Mutating a nanobody against prophage pi2 protein 36

The target was prophage pi2 protein 36, or possibly one domain of it: MMWDEEITLLTPDGYDEDSLGQQIPKTKKNIVLGYEKPMNRAEFYQAGQSGIEVTHTLVIHPFEYNNEQTLLYQGLLLTVVRHYKTSNEELELVCRLKVGDSNGQ

The starting binder was this nanobody: EVQLQASGGGLVQAGGSLRLSCAASRSISTFSYMGWYRQAPGKQRELVASILSVDYIYYPDSVKGRFAISRDNAENTVYLQMNSLKPEDTAVYYCNTVDGGLDSFWGQGTQVTVSS

This is the structural model for those sequences.
Amino acid sequence: MMWDEEITLLTPDGYDEDSLGQQIPKTKKNIVLGYEKPMNRAEFYQAGQSGIEVTHTLVIHPFEYNNEQTLLYQGLLLTVVRHYKTSNEELELVCRLKVGDSNGQ
Amino acid sequence: EVQLQASGGGLVQAGGSLRLSCAASRSISTFSYMGWYRQAPGKQRELVASILSVDYIYYPDSVKGRFAISRDNAENTVYLQMNSLKPEDTAVYYCNTVDGGLDSFWGQGTQVTVSS
Repeated sequence: MMWDEEITLLTPDGYDEDSLGQQIPKTKKNIVLGYEKPMNRAEFYQAGQSGIEVTHTLVIHPFEYNNEQTLLYQGLLLTVVRHYKTSNEELELVCRLKVGDSNGQ
Repeated sequence: EVQLQASGGGLVQAGGSLRLSCAASRSISTFSYMGWYRQAPGKQRELVASILSVDYIYYPDSVKGRFAISRDNAENTVYLQMNSLKPEDTAVYYCNTVDGGLDSFWGQGTQVTVSS
């Protein structure tokens, strides 16, 4: 396998203030290399039982992950639904498309 | 609450151009991500353009060189310029934005139909 897919891990990073005193949210970016893995049959069955629409499984190194809940991959914003370390070198991120289930106030 | 309204779709001949607009109900300067997606009948929704901040623009190979995403902060509007349109570009097009706090917002779609 080749660790050559760019995955940008995203975290909210406080606020800046504009010239009118309004808060502007900031986002921290951590760019890492990984690869995309096809969902195996067990993962597909488990996702279907929980009702979660999983779209991508990505693999990164465990030491690069700081519990980010959102990532950018090939222009897609994805939500990390689950993560689990499969070996000392591999952490799987199970992802779905980031949809408008947030507090869109 | 953020409202997004996509517009500018329509019927166009193959080889033609359209510009889609996505107007936001608040300042888009606070958004860290803006994306355009499309969905044809019987197919999954697919990304056609995105921008993260000002530096990270992405296009899939199917549209690269033909589509261009841009933003106009003064008009609170994100644009998708579509050139050299093909019948396979026929779809409902949706805009998506995410603010710096990573809250996500979606607009209603606009229909684009490209005739051969």

Let's begin at the site, numbering each chain sequentially. Binder Y33, Y37, L47, S50 and Y58 gathered around the target's Q74–G75 loop and the strand leucines L72, L76 and L77. From CDR3, binder L102 lay against target L10, T11 and P12, while binder S104 and W106 met target K98 and V99. Every structure and outcome here was a model's prediction, and none came from a laboratory measurement.

Design 1. We start in CDR3 with V98→P and G100→K. The valine had rested on target L77, and the glycine had grazed target P12, P25 and K26. The pair ranked far worse than the start. No reliable pose emerged, so the contacts offered no explanation, though proline may have distorted the base of the loop.

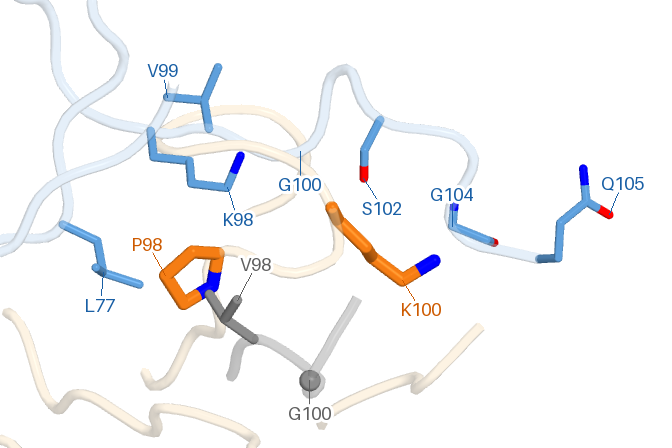
Binder V98→P and G100→K, laid onto the earlier pose near target L77, K98 and V99, with old side chains gray, new ones orange and target residues blue. Throughout, dashed lines are the polar contacts of just the one model drawn; the text goes by what most predictions agree on, which may be fewer bonds.

Design 2. Next came Y58→R and G100→L. The CDR2 tyrosine had covered target Q74 and G75, while the glycine made only glancing contacts. Binding was predicted to be much weaker. Again the model could not place the binder with confidence, and neither mutation could be singled out.

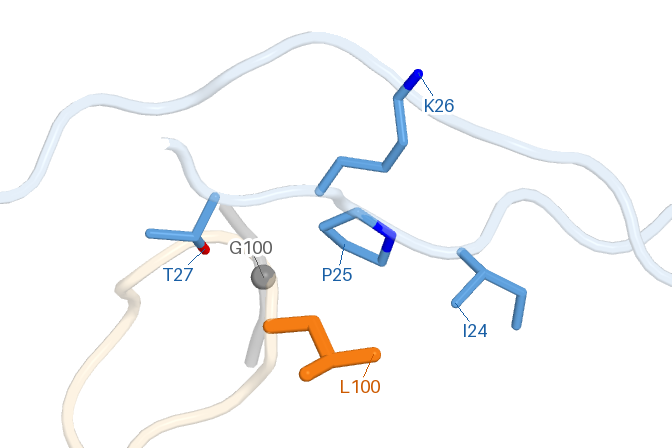
Binder G100→L near target I24, P25, K26 and T27.

Design 3. V98→A, on its own, trimmed the side chain that leaned on target L77. The modelled interaction got much stronger, making this the best design so far. Alanine hardly reached L77, but binder W106 gained a hydrogen bond to the backbone of target K98. Removing two methyl groups probably let the neighboring residues settle closer.

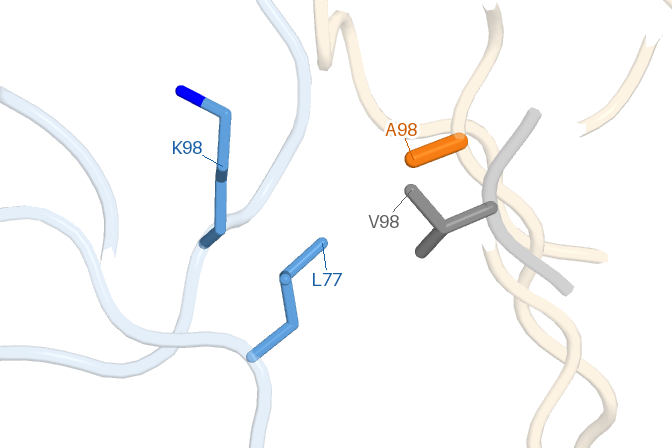
Binder V98→A with target L77 and K98.

Design 4. With A98 carried forward, G100→Y put a ring where glycine had brushed target P12, Y15 and P25. It was predicted to impair binding severely. The tyrosine lay on target P25 and T27, and its backbone bonded to T70, but the pose moved and binder L102 left target L10, T11 and P12. That loss of hydrophobic contact probably outweighed the gains.

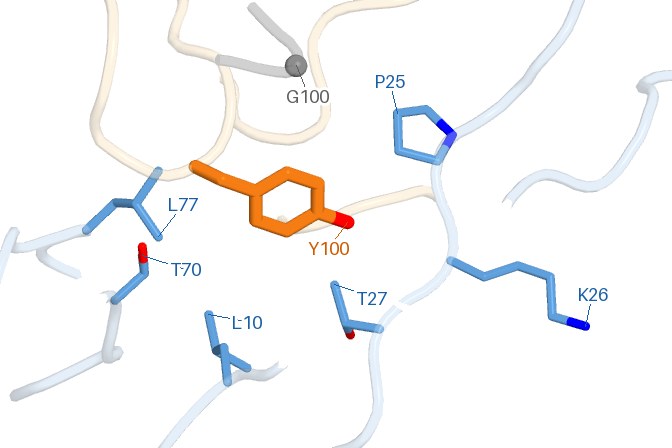
Binder G100→Y near target P25, T27 and T70, with the old binder laid onto the new pose.

Design 5. Here Y56→S came with G100→V and G101→F. The CDR2 tyrosine had hydrogen-bonded to target E6 and touched L72; both glycines had skimmed target P12 and Y15. The ranking was essentially unchanged, and design 3 stayed. Serine gave up the tyrosine's contacts, valine met target G14, Y15 and P25, and phenylalanine found little. Gains and losses may have cancelled.

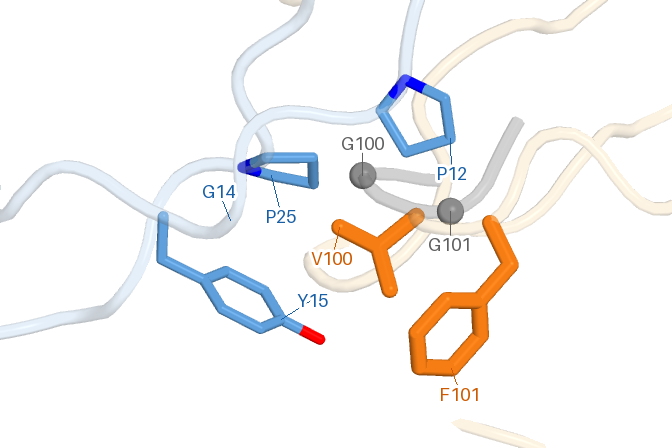
Binder G100→V and G101→F beside target P12, G14, Y15 and P25.

Design 6. Now consider L102→K with S104→T. The leucine had nestled against target L10, T11, P12 and T70, and both residues had hydrogen-bonded to target K98. This design was predicted to bind far worse than design 3. In a shifted pose, both replacements scarcely met the target, and binder Y37 and W106 lost target L97. A charged lysine was plausibly ill suited to the leucine's largely nonpolar seat.

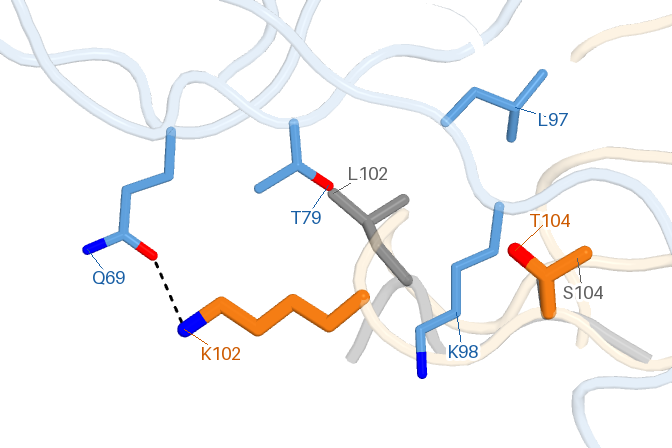
Binder L102→K and S104→T near target T79, L97 and K98, with the old binder laid onto the new pose.

Design 7. In CDR2, L52→M replaced a leucine sitting against target L10, K29 and L72. It ranked worse. Methionine kept all three partners and CDR3 gained contacts with target T27, but binder S32 lost target P25 and binder Y56 lost its bond to E6. Perhaps the flexible chain held the surrounding loops less well.

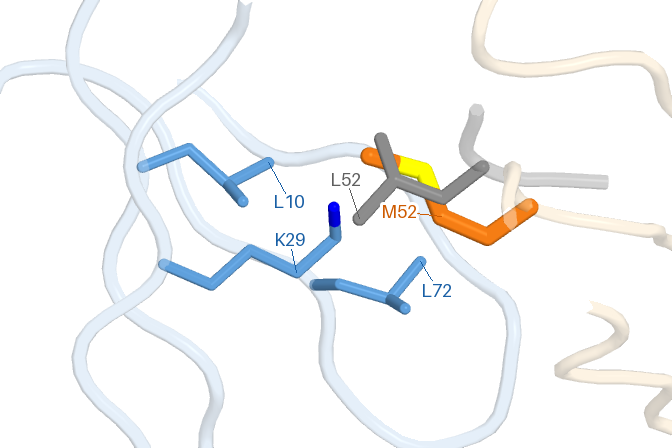
Binder L52→M against target L10, K29 and L72.

Design 8. L102→H and S104→Y revisited the leucine on target L10–P12 and the serine on target K98. The modelled interaction got weaker. The pose changed, with tyrosine reaching target L77 and L97 and histidine finding no lasting partner. The new aromatic contacts apparently could not repay what the leucine had supplied.

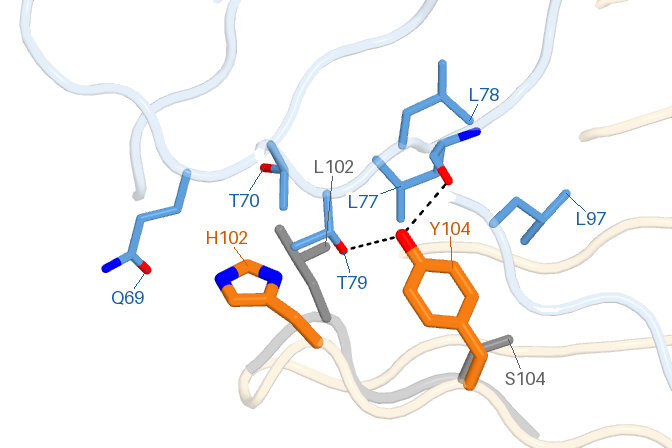
Binder S104→Y and L102→H near target T70, L77 and L97, with the old binder laid onto the new pose.

Design 9. This one combined S53→Q, Y58→F and D103→Y. The serine and aspartate had only grazed target K29 and K98, respectively, while the tyrosine covered Q74 and G75. It ranked far below the best design so far. Phenylalanine kept those contacts, the new tyrosine found none, and glutamine hydrogen-bonded to target P25, T27 and K29. Yet the binder shifted, pulling L102 off target L10 and T11, which was likely the greater cost.

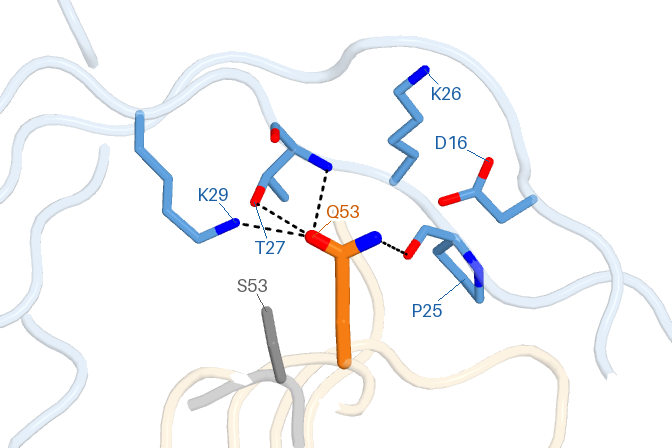
Binder S53→Q near target P25, T27 and K29.

Design 10. Back in CDR2, L52→F and Y56→D changed the leucine on target L10, K29 and L72 and the tyrosine bonded to target E6. Together they were predicted to improve binding, and both were carried forward. Phenylalanine kept the leucine's partners and added target T27; aspartate barely reached L72. A broad, rigid ring may have filled this patch better, although the two mutations were not tested apart.

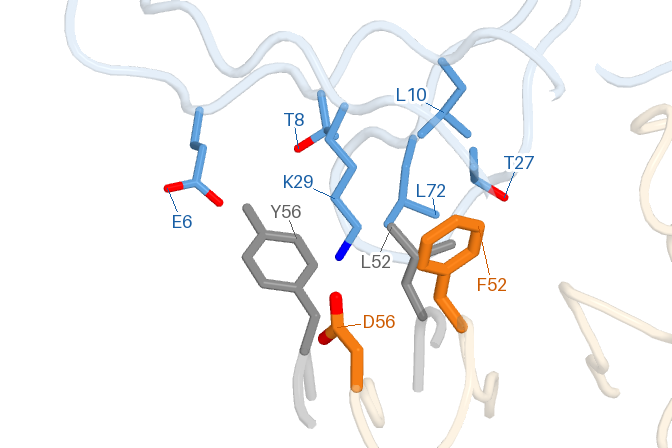
Binder L52→F and Y56→D with target E6, L10, T27, K29 and L72.

Design 11. F52→A removed that ring from target L10, T27, K29 and L72, while A98→V restored the original residue beside target L77. The modelled interaction became far weaker. Alanine kept only a faint touch on L72, valine pressed on L77 again, and binder W106 lost target L97 as the pose moved. Both probably hurt, since one emptied a broad contact and the other undid design 3.

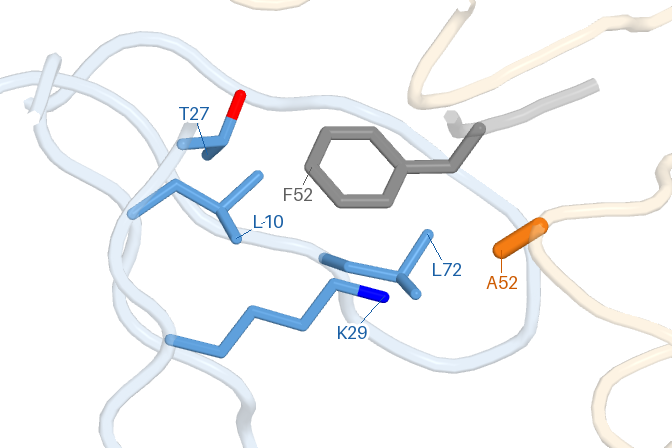
Binder F52→A near target L10, T27, K29 and L72.

Design 12. S29→G, Y58→L and G100→P touched all three CDRs. The serine had skimmed target Q22–P25, the tyrosine had covered Q74 and G75, and the glycine's backbone had bonded to Y15. The result ranked much worse than design 10. Position 29 lost contact, leucine kept the tyrosine's partners, and proline met target P25. Binder S32 lost P25 and binder F52 lost T27, perhaps because proline constrained CDR3, but the blame could not be divided.

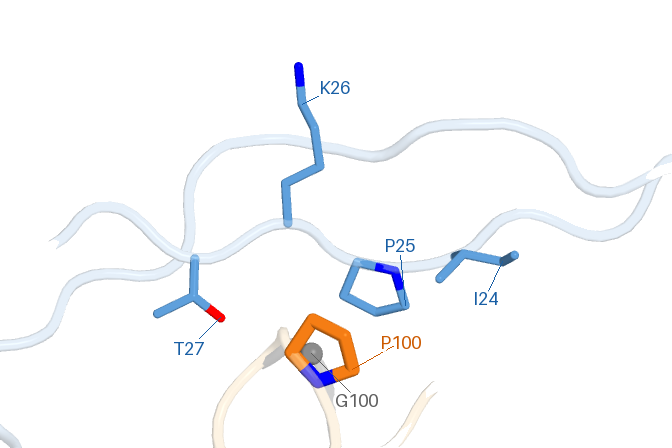
Binder G100→P near target I24, P25, K26 and T27, with the old binder laid onto the new pose.

Design 13. G100→Y returned, now on design 10, replacing the glycine bonded to target Y15. It was predicted to bind worse. Tyrosine lay on target P25 and K26, with a backbone bond to T27, and binder L102 gained target T11 and T27. However, binder S32 lost P25 and binder F52 lost T27, suggesting that the ring displaced its neighbors.

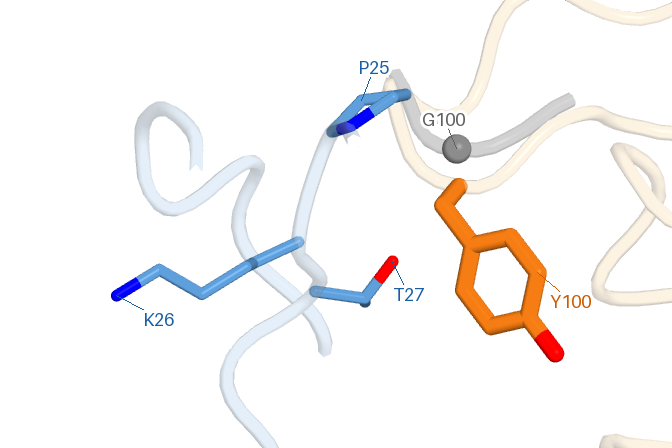
Binder G100→Y beside target P25, K26 and T27, with the old binder laid onto the new pose.

Design 14. Again on design 10, G100→Y was joined by S32→L and G101→A. The CDR1 serine had rested on target P25, and the glycines had lain near Y15. This combination ranked better and became the best design so far. The pose shifted, tyrosine made the same contacts as in design 13, and leucine settled on target T27, while alanine grazed P12 and P25. So L32, A101 or both made the difference, perhaps by arranging the loops to accommodate the ring.

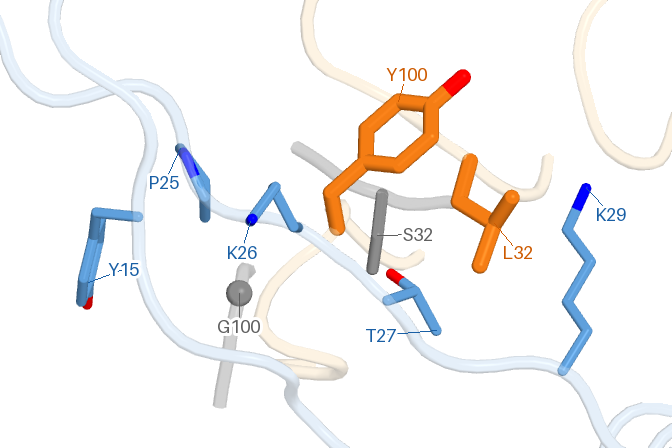
Binder G100→Y and S32→L near target Y15, P25, K26 and T27.

Design 15. Take Y33→E, Y100→K and L102→V. Binder Y33 had contacted target L72 and L77 and bonded to G75; Y100 had covered target P25 and K26; L102 had spanned target L10–P12, T27 and T70. The mutations were predicted to impair binding greatly. No trustworthy pose remained. Trading two rings for charges while shortening the leucine probably removed too much nonpolar surface.

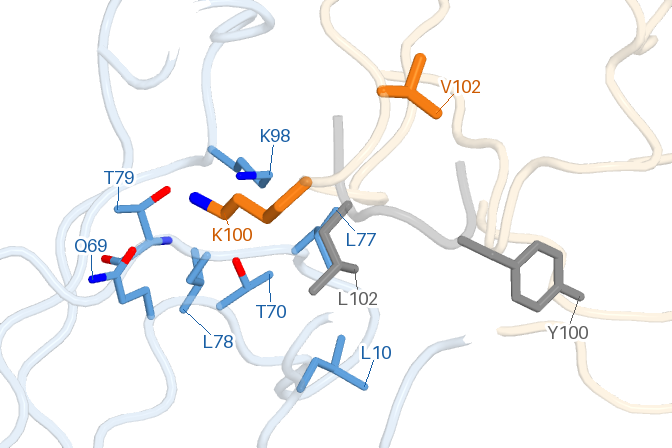
Binder Y100→K and L102→V, laid onto the earlier pose near target L10, T70, L77 and K98.

Design 16. S50→T and Y100→N altered the serine bonded to the backbone of target G75 and the ring on target P25 and K26. Predicted binding weakened relative to design 14. Threonine lost the hydrogen bond, and asparagine met target G14 and P25 but left K26 and T27. Either loss could have been responsible.

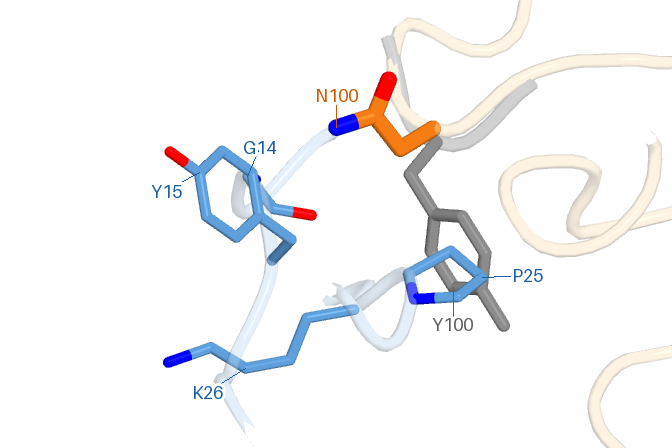
Binder Y100→N near target G14, Y15, P25 and K26, with the old binder laid onto the new pose.

That left design 14 as the overall best, carrying S32→L, L52→F, Y56→D, V98→A, G100→Y and G101→A. It ranked far better than the start, with a confidently predicted interface: EVQLQASGGGLVQAGGSLRLSCAASRSISTFLYMGWYRQAPGKQRELVASIFSVDDIYYPDSVKGRFAISRDNAENTVYLQMNSLKPEDTAVYYCNTADYALDSFWGQGTQVTVSS

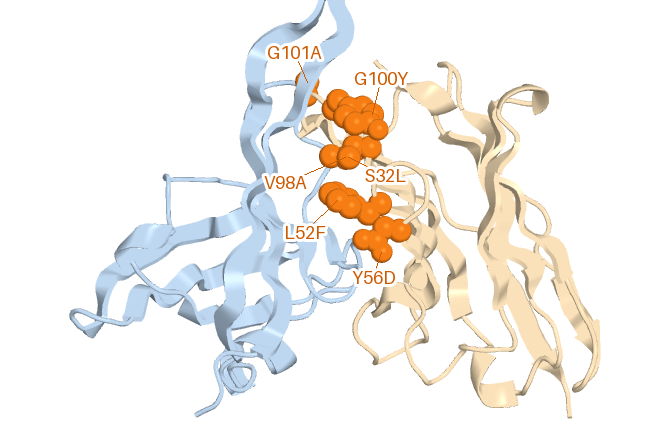
The final complex, with the target pale blue, the binder pale orange and side chains that differ from the start as orange spheres.

So what did this target want? The predictions favored nonpolar contacts held in place by hydrogen bonds to its backbone. Binder Y33 and S50 bonded to target G75, with Y33 also covering L72 and L77. Binder Y37, L47 and Y58 lined target Q74–L76, and binder W106 met target L97 and K98. Leucine at binder position 102 suited target L10–P12, and every design replacing it ranked worse, though always with other mutations present.

The predictions also favored a small residue at binder position 98, the clearest single gain, and phenylalanine at 52 over target L10, K29 and L72, paired with D56. Tyrosine at 100 was favored only in the company of L32 and A101. They argued against methionine at 52 and, less directly, against prolines in CDR3 or charges in place of the contacting leucine and tyrosines. Above all, they disfavored new contacts that came at the price of L102's hold on the target.